# Nanobody mutations against a bacterial DUF433 domain-containing protein

A tryptophan, the only one in the sequence, lies in a loop of the target, a bacterial DUF433 domain-containing protein. Nearby helices present both hydrophobic and acidic side chains. The structures and binding outcomes described here are computer predictions, and none is an experimental measurement.

Target sequence: MNMNPIIKHISVNPNVCFGKPCIHGTRIWVSLILDFLANGTTIQEILEEYPQLSMEDIYAVFAYGAEMSRQRYVELPFEVVA

Starting nanobody: QVQLQESGGGLVQAGGSLRLSCAASGNIFYLLPMGWYRQAPGKERELVASIIARLYTNYADSVKGRFTISRDNAKNTVYLQMNSLKPEDTAVYYCAASDNGASLEMLTRESMYEYWGQGTQVTVSS

Residues are numbered sequentially along each chain, without an antibody numbering scheme. In the starting binder, CDR1 meets target Arg27 and Tyr50, CDR2 lies against the helical surface from Leu32 to Glu49, and CDR3 reaches Phe18, Asp35, Phe36 and Asn39. Each design is made from, and compared with, the best design so far.

## Tyrosine in place of Met106

With tyrosine in place of Met106 in CDR3, the design ranks about the same as the start. Neither side chain stays in contact with the target, so the ring has no evident partner. Methionine is retained.

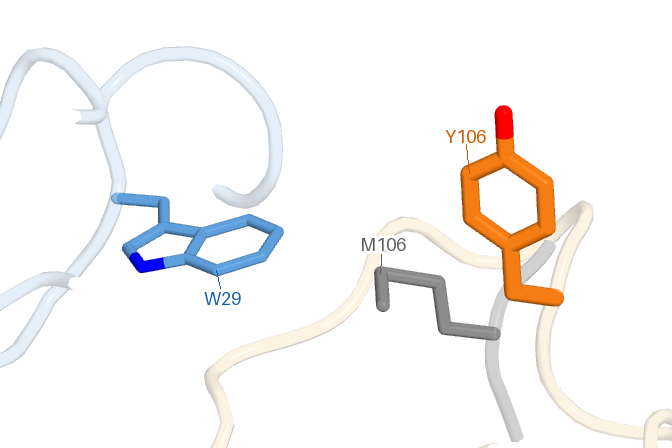
Tyrosine in place of binder Met106 near target Trp29, with the old side chain gray, the new one orange and target residues blue. Dashes in these pictures mark polar contacts in a single prediction; a bond that most other predictions lack is treated as absent in the text.

## Tyrosine in place of Arg54

Tyrosine in place of Arg54 in CDR2 ranks worse. The arginine rests against target Glu49, forming a salt bridge and a backbone hydrogen bond with it, whereas the mutant cannot be placed reliably. Loss of the positive charge is a plausible cause, and arginine stays.

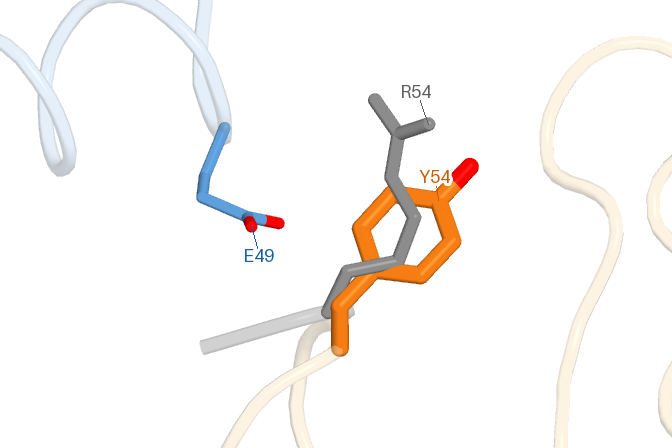
Tyrosine in place of binder Arg54, with target Glu49.

## Lysine in place of Ala53

Lysine in place of Ala53 in CDR2 leaves the ranking essentially unchanged. Alanine touches target Glu49, while lysine lies against Tyr50 and forms no salt bridge. Binder Tyr30 and Leu104 pick up contacts with target Arg27 and Leu32, respectively, to no net benefit. The mutation is not kept.

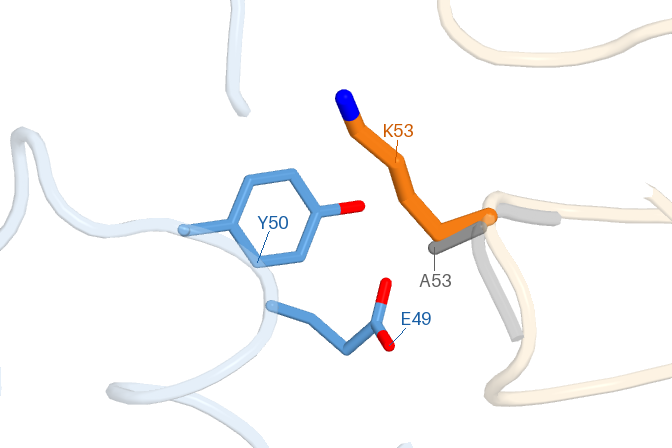
Lysine in place of binder Ala53, with target Glu49 and Tyr50.

## Valine in place of Gly101

The design with valine in place of Gly101 in CDR3 ranks far better. Glycine only grazes target Trp29, and valine grazes Trp29 and Leu32, too little to explain the gain. The clearer change is in CDR1, where binder Tyr30 now hydrogen-bonds to the backbone of target Glu49 and rests on Tyr50 and Pro51. Valine allows fewer backbone shapes than glycine, so it may steady CDR3 and help the whole binder settle. This becomes the best design so far.

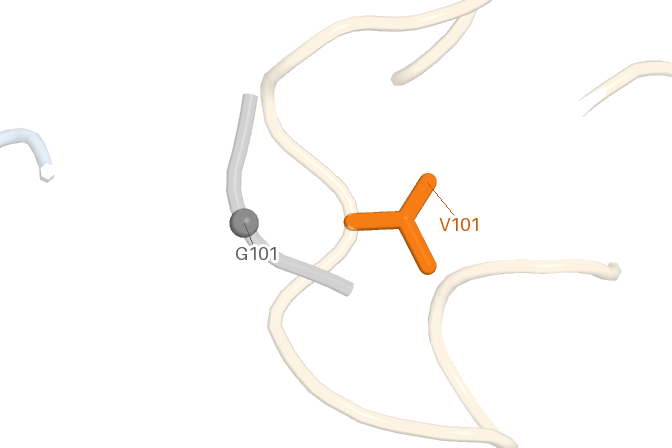
Valine in place of binder Gly101, with the old binder laid onto the new pose and no target residue close enough to be drawn.

## Leucine in place of Ala53 and asparagine in place of Tyr56

Combining leucine in place of Ala53 with asparagine in place of Tyr56 gives a design that ranks far worse. Before these CDR2 mutations, Ala53 sits against target Glu49 and Tyr50, and Tyr56 against Asn39. Afterward, the binder has no dependable position. Either mutation could be responsible, and both are dropped.

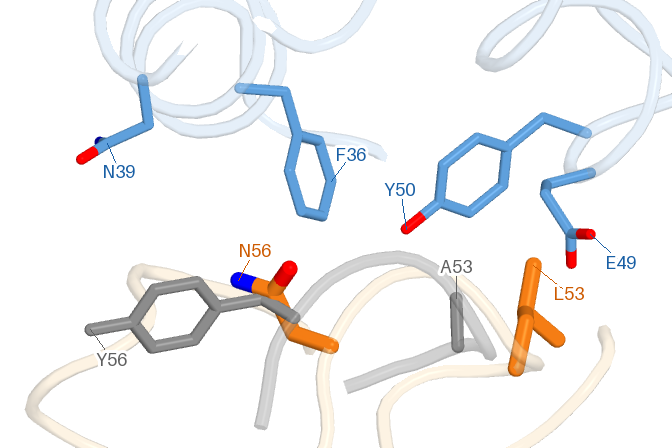
Leucine in place of binder Ala53 and asparagine in place of Tyr56, with target Phe36, Asn39, Glu49 and Tyr50.

## Serine in place of Ala53

Serine in place of Ala53 ranks far worse. The alanine methyl lies against target Glu49 and Tyr50, and with serine the modelled complex becomes uncertain. Size alone is an unlikely cause, since the starting design tolerates lysine. A hydroxyl so close to the backbone may be poorly satisfied here, although the contacts do not establish this. Alanine remains.

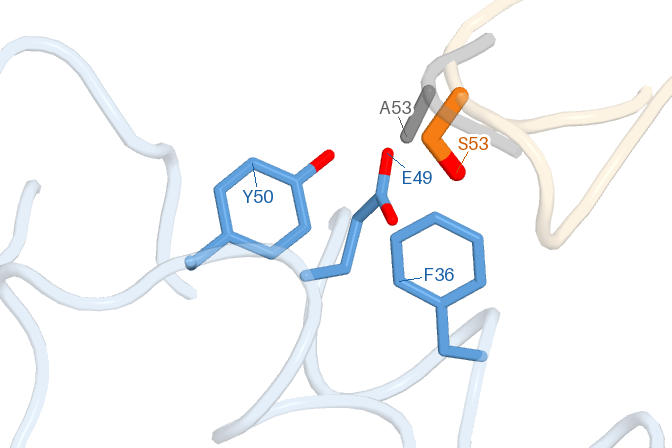
Serine in place of binder Ala53, with target Phe36, Glu49 and Tyr50.

## Leucine in place of Phe29 and alanine in place of Leu104

With leucine in place of Phe29 in CDR1 and alanine in place of Leu104 in CDR3, the ranking is far worse. Binder Phe29 lies against target Arg27, while Leu104 covers Asp35, Phe36 and Asn39 and hydrogen-bonds to Asp35 through its backbone. No credible binding arrangement emerges for the mutant. Both mutations remove hydrophobic surface, but their effects cannot be separated, and neither is kept.

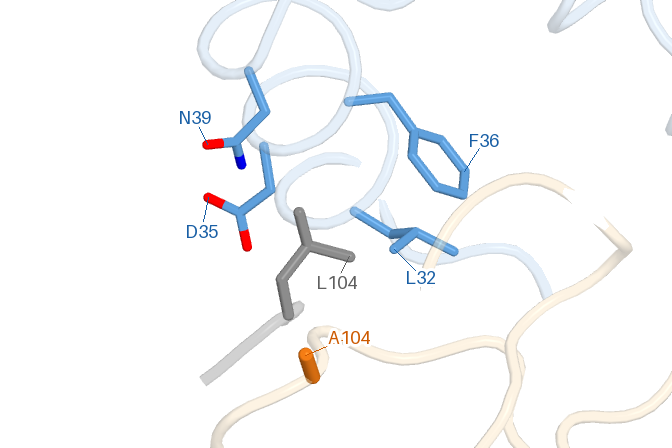
Alanine in place of binder Leu104, with target Leu32, Asp35, Phe36 and Asn39.

## Phenylalanine in place of Leu55 and leucine in place of Met106

Phenylalanine in place of Leu55 in CDR2, together with leucine in place of Met106, ranks worse. Leu55 nestles among target Phe36, Thr41, Glu45, Ile46, Glu49 and Tyr50, and the ring reaches only Phe36, Thr41 and Glu49. Leu106 gives up methionine's faint contact with target Lys20, while binder Leu104 gains target Leu32. A flat ring may fit the pocket less well than branched leucine, but the paired mutation leaves that unproven. Both are discarded.

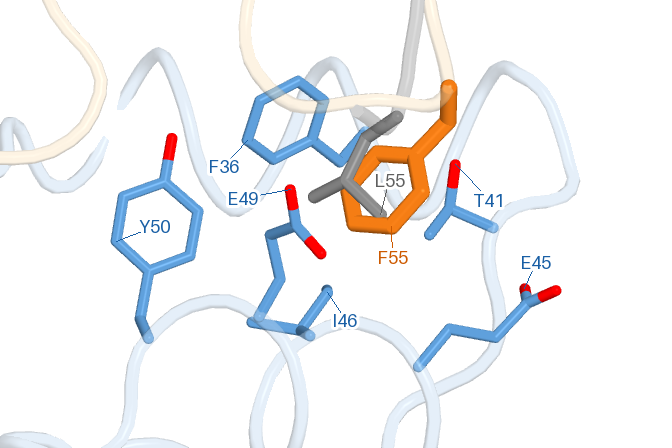
Phenylalanine in place of binder Leu55, with target Phe36, Thr41, Glu45, Ile46, Glu49 and Tyr50.

## Leucine in place of Arg54

A design carrying leucine in place of Arg54 ranks far worse. Leucine still touches target Glu49 and keeps the backbone hydrogen bond, but the salt bridge is gone. Binder Tyr30 also loses its hold on target Glu49, Tyr50 and Pro51. Together with the tyrosine result, this suggests that position 54 needs its charge, and arginine is retained.

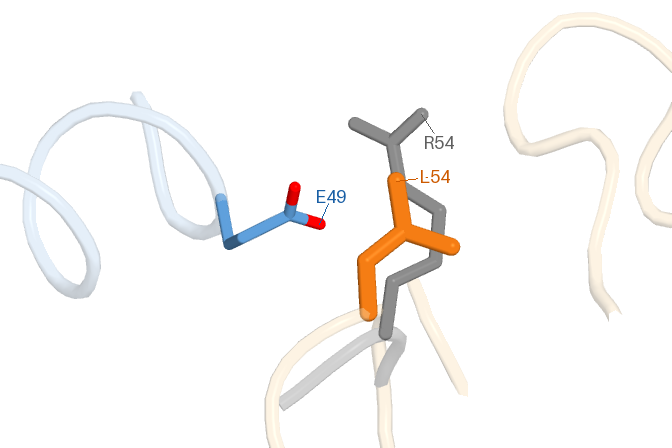
Leucine in place of binder Arg54, with target Glu49.

## Methionine in place of Leu55 and tyrosine in place of Asn100

Methionine in place of Leu55, paired with tyrosine in place of Asn100 in CDR3, ranks far worse. Leu55 fills the pocket between target Phe36 and Tyr50, and Asn100 touches Phe18, but the mutant's placement is unresolved. Methionine's flexibility or tyrosine's bulk could account for this. Neither is carried forward.

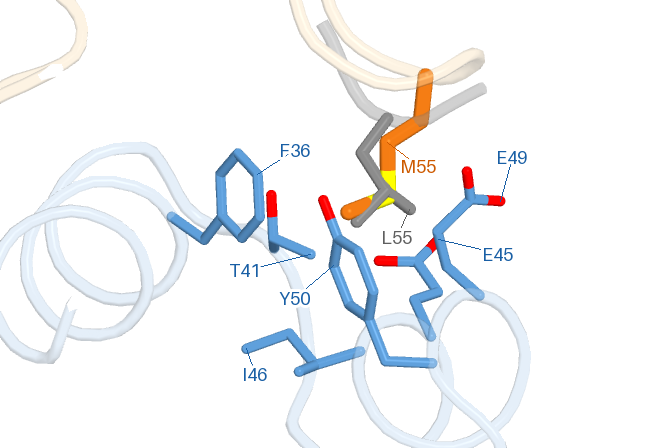
Methionine in place of binder Leu55, with target Phe36, Thr41, Glu45, Ile46, Glu49 and Tyr50.

## Arginine in place of Ile52

With arginine in place of Ile52 in CDR2, the design ranks far worse. Isoleucine lies on target Leu32 and Phe36, and the mutant yields no trustworthy complex. A long, charged side chain probably suits this hydrophobic patch poorly, even with acidic residues nearby. Isoleucine stays.

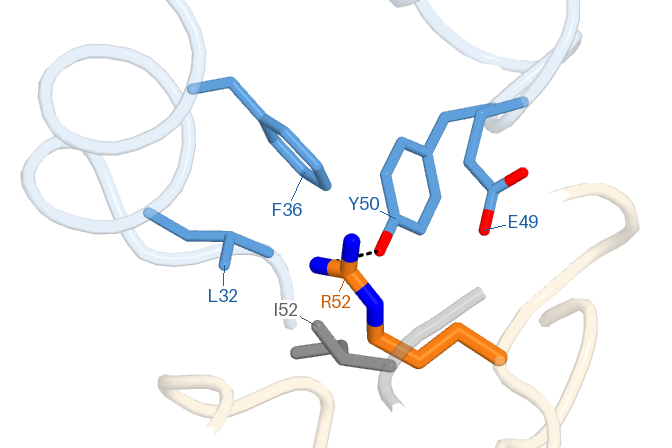
Arginine in place of binder Ile52, with target Leu32, Phe36, Glu49 and Tyr50.

## Phenylalanine in place of Leu104

Phenylalanine in place of Leu104 ranks better. It preserves leucine's contacts with target Asp35, Phe36 and Asn39, including the backbone hydrogen bond to Asp35, and extends to Leu32. Binder Ala102 also comes against target Lys20. The broader side chain appears to cover this helix face more fully. The best design so far now carries Val101 and Phe104.

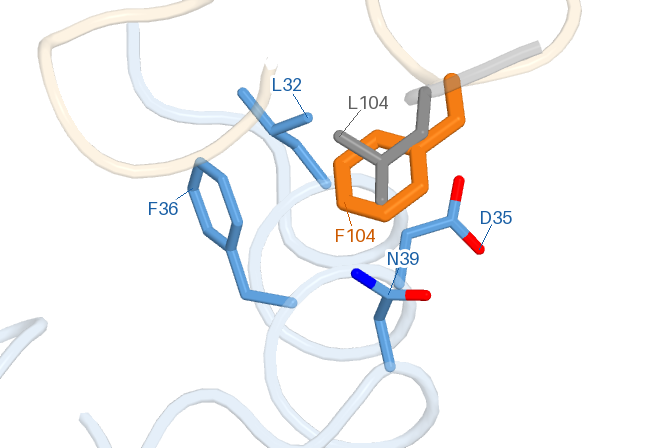
Phenylalanine in place of binder Leu104, with target Leu32, Asp35, Phe36 and Asn39.

## Asparagine in place of Ser103

The ranking holds about level with asparagine in place of Ser103 in CDR3. Serine brushes target Leu32 and Asp35, and asparagine adds only a similarly light contact with Ser31. Its amide finds no hydrogen-bond partner on the target, and serine is kept.

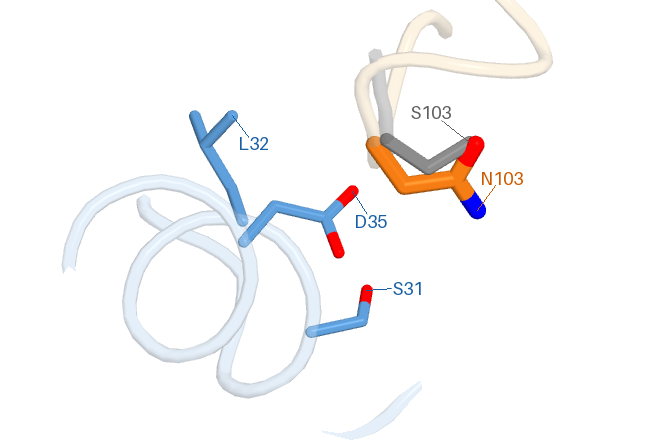
Asparagine in place of binder Ser103, with target Ser31, Leu32 and Asp35.

## Tyrosine in place of Leu55

Tyrosine in place of Leu55 ranks far worse. Unlike leucine in its pocket, tyrosine makes no lasting target contact, and the binder shifts. Hydrogen bonds appear from binder Tyr56 to target Thr41, Asn100 to Trp29, and Val101 to Arg27, but CDR1 loses contacts with target Arg27, Glu49 and Tyr50. The new bonds apparently cannot offset the vacated pocket, and the mutation is dropped.

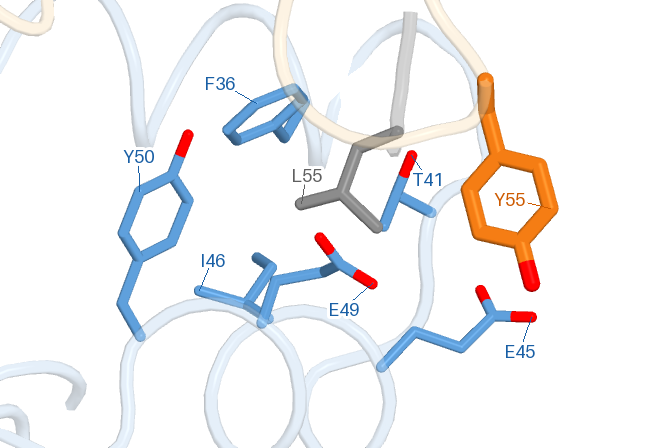
Tyrosine in place of binder Leu55, with target Phe36, Thr41, Glu45, Ile46, Glu49 and Tyr50.

## Asparagine in place of Leu55

With asparagine in place of Leu55, the design ranks far worse. This side chain also leaves the pocket, and the binder moves, losing the same CDR1 contacts. Binder Tyr30 gains a hydrogen bond to the backbone of target Arg27, and Asn100 bonds to Trp29 and the Val16 backbone. Asparagine resembles leucine in shape but is polar, so the pocket probably requires hydrophobicity as well as fit. Leucine remains.

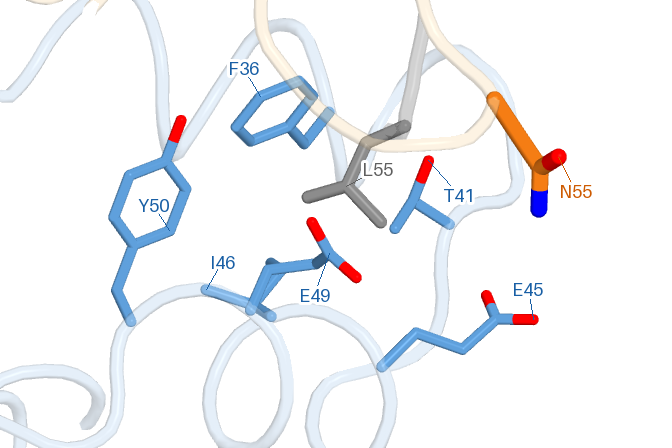
Asparagine in place of binder Leu55, with target Phe36, Thr41, Glu45, Ile46, Glu49 and Tyr50.

## Asparagine in place of Ser103 and tyrosine in place of Met106

Together, asparagine in place of Ser103 and tyrosine in place of Met106 rank better. Where serine barely reaches the target, Asn103 hydrogen-bonds to Ser31 and sits against Trp29, Ser31 and Leu32. Where methionine skims target Lys20, Tyr106 hydrogen-bonds to it and lies against both Lys20 and Trp29. Binder Asn100 also engages Trp29. In CDR1, Tyr30 replaces Phe29 against target Arg27 and gives up Glu49 and Tyr50.

Each mutation is neutral alone, which suggests cooperation around the target tryptophan. However, the single Tyr106 design lacks Val101 and Phe104, so tyrosine may instead depend on those. Both mutations join the best design so far.

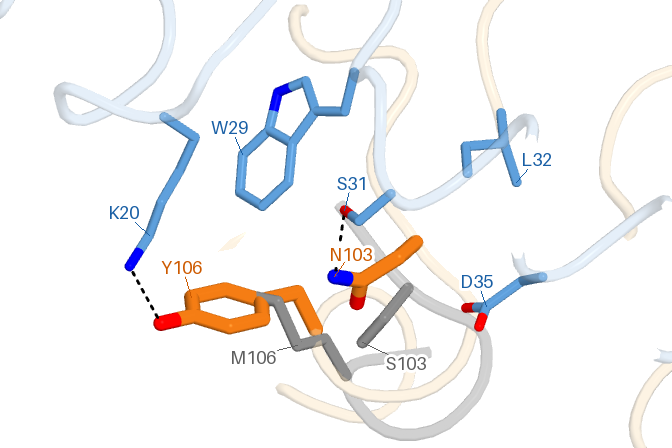
Asparagine in place of binder Ser103 and tyrosine in place of Met106, with target Lys20, Trp29, Ser31, Leu32 and Asp35.

## Tryptophan in place of Ala102

Tryptophan in place of Ala102 in CDR3 ranks far worse. Both side chains touch target Trp29, so the larger one gains no new partner. Binder Asp99 loses its salt bridge to target Arg27, Asn100 no longer rests on Trp29, and Leu55 slips from Ile46. New CDR1 contacts with target Arg27, Ile28 and Tyr50 do not compensate. The bulky ring probably displaces its neighbors, and alanine is kept.

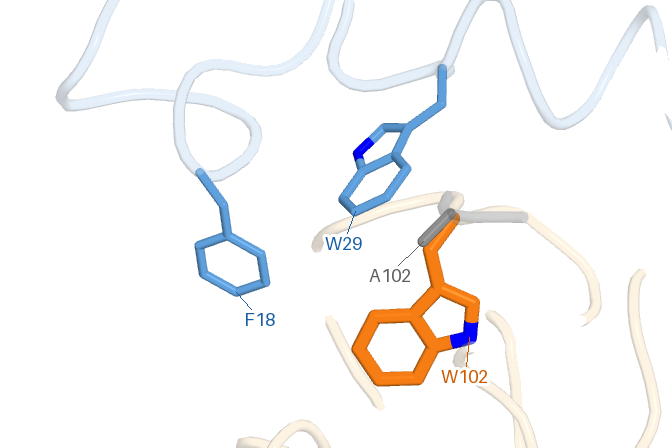
Tryptophan in place of binder Ala102, with target Phe18 and Trp29.

## The final design

The best design overall carries Val101, Asn103, Phe104 and Tyr106, all in CDR3. It ranks far better than the start, and its interface is predicted with confidence.

Final nanobody: QVQLQESGGGLVQAGGSLRLSCAASGNIFYLLPMGWYRQAPGKERELVASIIARLYTNYADSVKGRFTISRDNAKNTVYLQMNSLKPEDTAVYYCAASDNVANFEYLTRESMYEYWGQGTQVTVSS

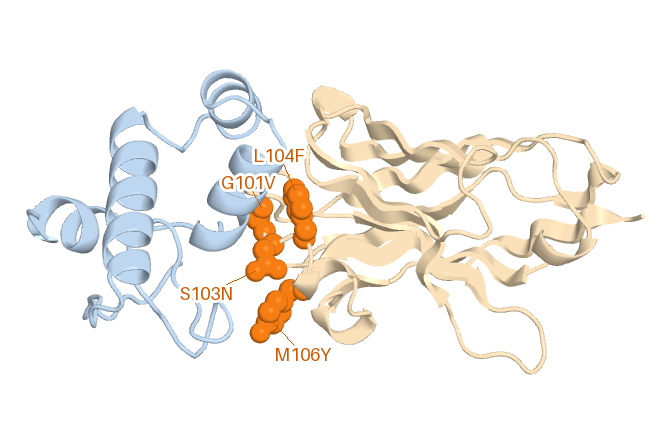
The final complex, with the target pale blue, the binder pale orange and side chains that differ from the start as orange spheres.

## What this target wants from a binder

On the helical surface, the predictions favor a preserved CDR2: hydrophobic Ile52 against target Leu32 and Phe36, Ala53 beside Tyr50, positively charged Arg54 paired with Glu49, and branched, nonpolar Leu55 in the pocket lined by Phe36, Thr41, Glu45 and Ile46. From CDR3, they favor aromatic Phe104 across the helix from target Leu32 to Asn39.

Around target Trp29, they favor binder Val101, whose backbone in the final model pairs with Arg27 and Trp29 while the residue rests against Ile28, Leu32 and Tyr50. Small Ala102 sits beside it, and Asn103 and Tyr106 together supply hydrogen bonds to target Ser31 and Lys20. Binder Asp99 pairs with target Arg27 and Asn100 bonds to Trp29, although neither is tested alone.

The predictions disfavor arginine at binder position 52, serine at 53, loss of charge at 54, polar or aromatic side chains at 55, and tryptophan at 102. New hydrogen bonds elsewhere are not expected to make up for losing the leucine pocket.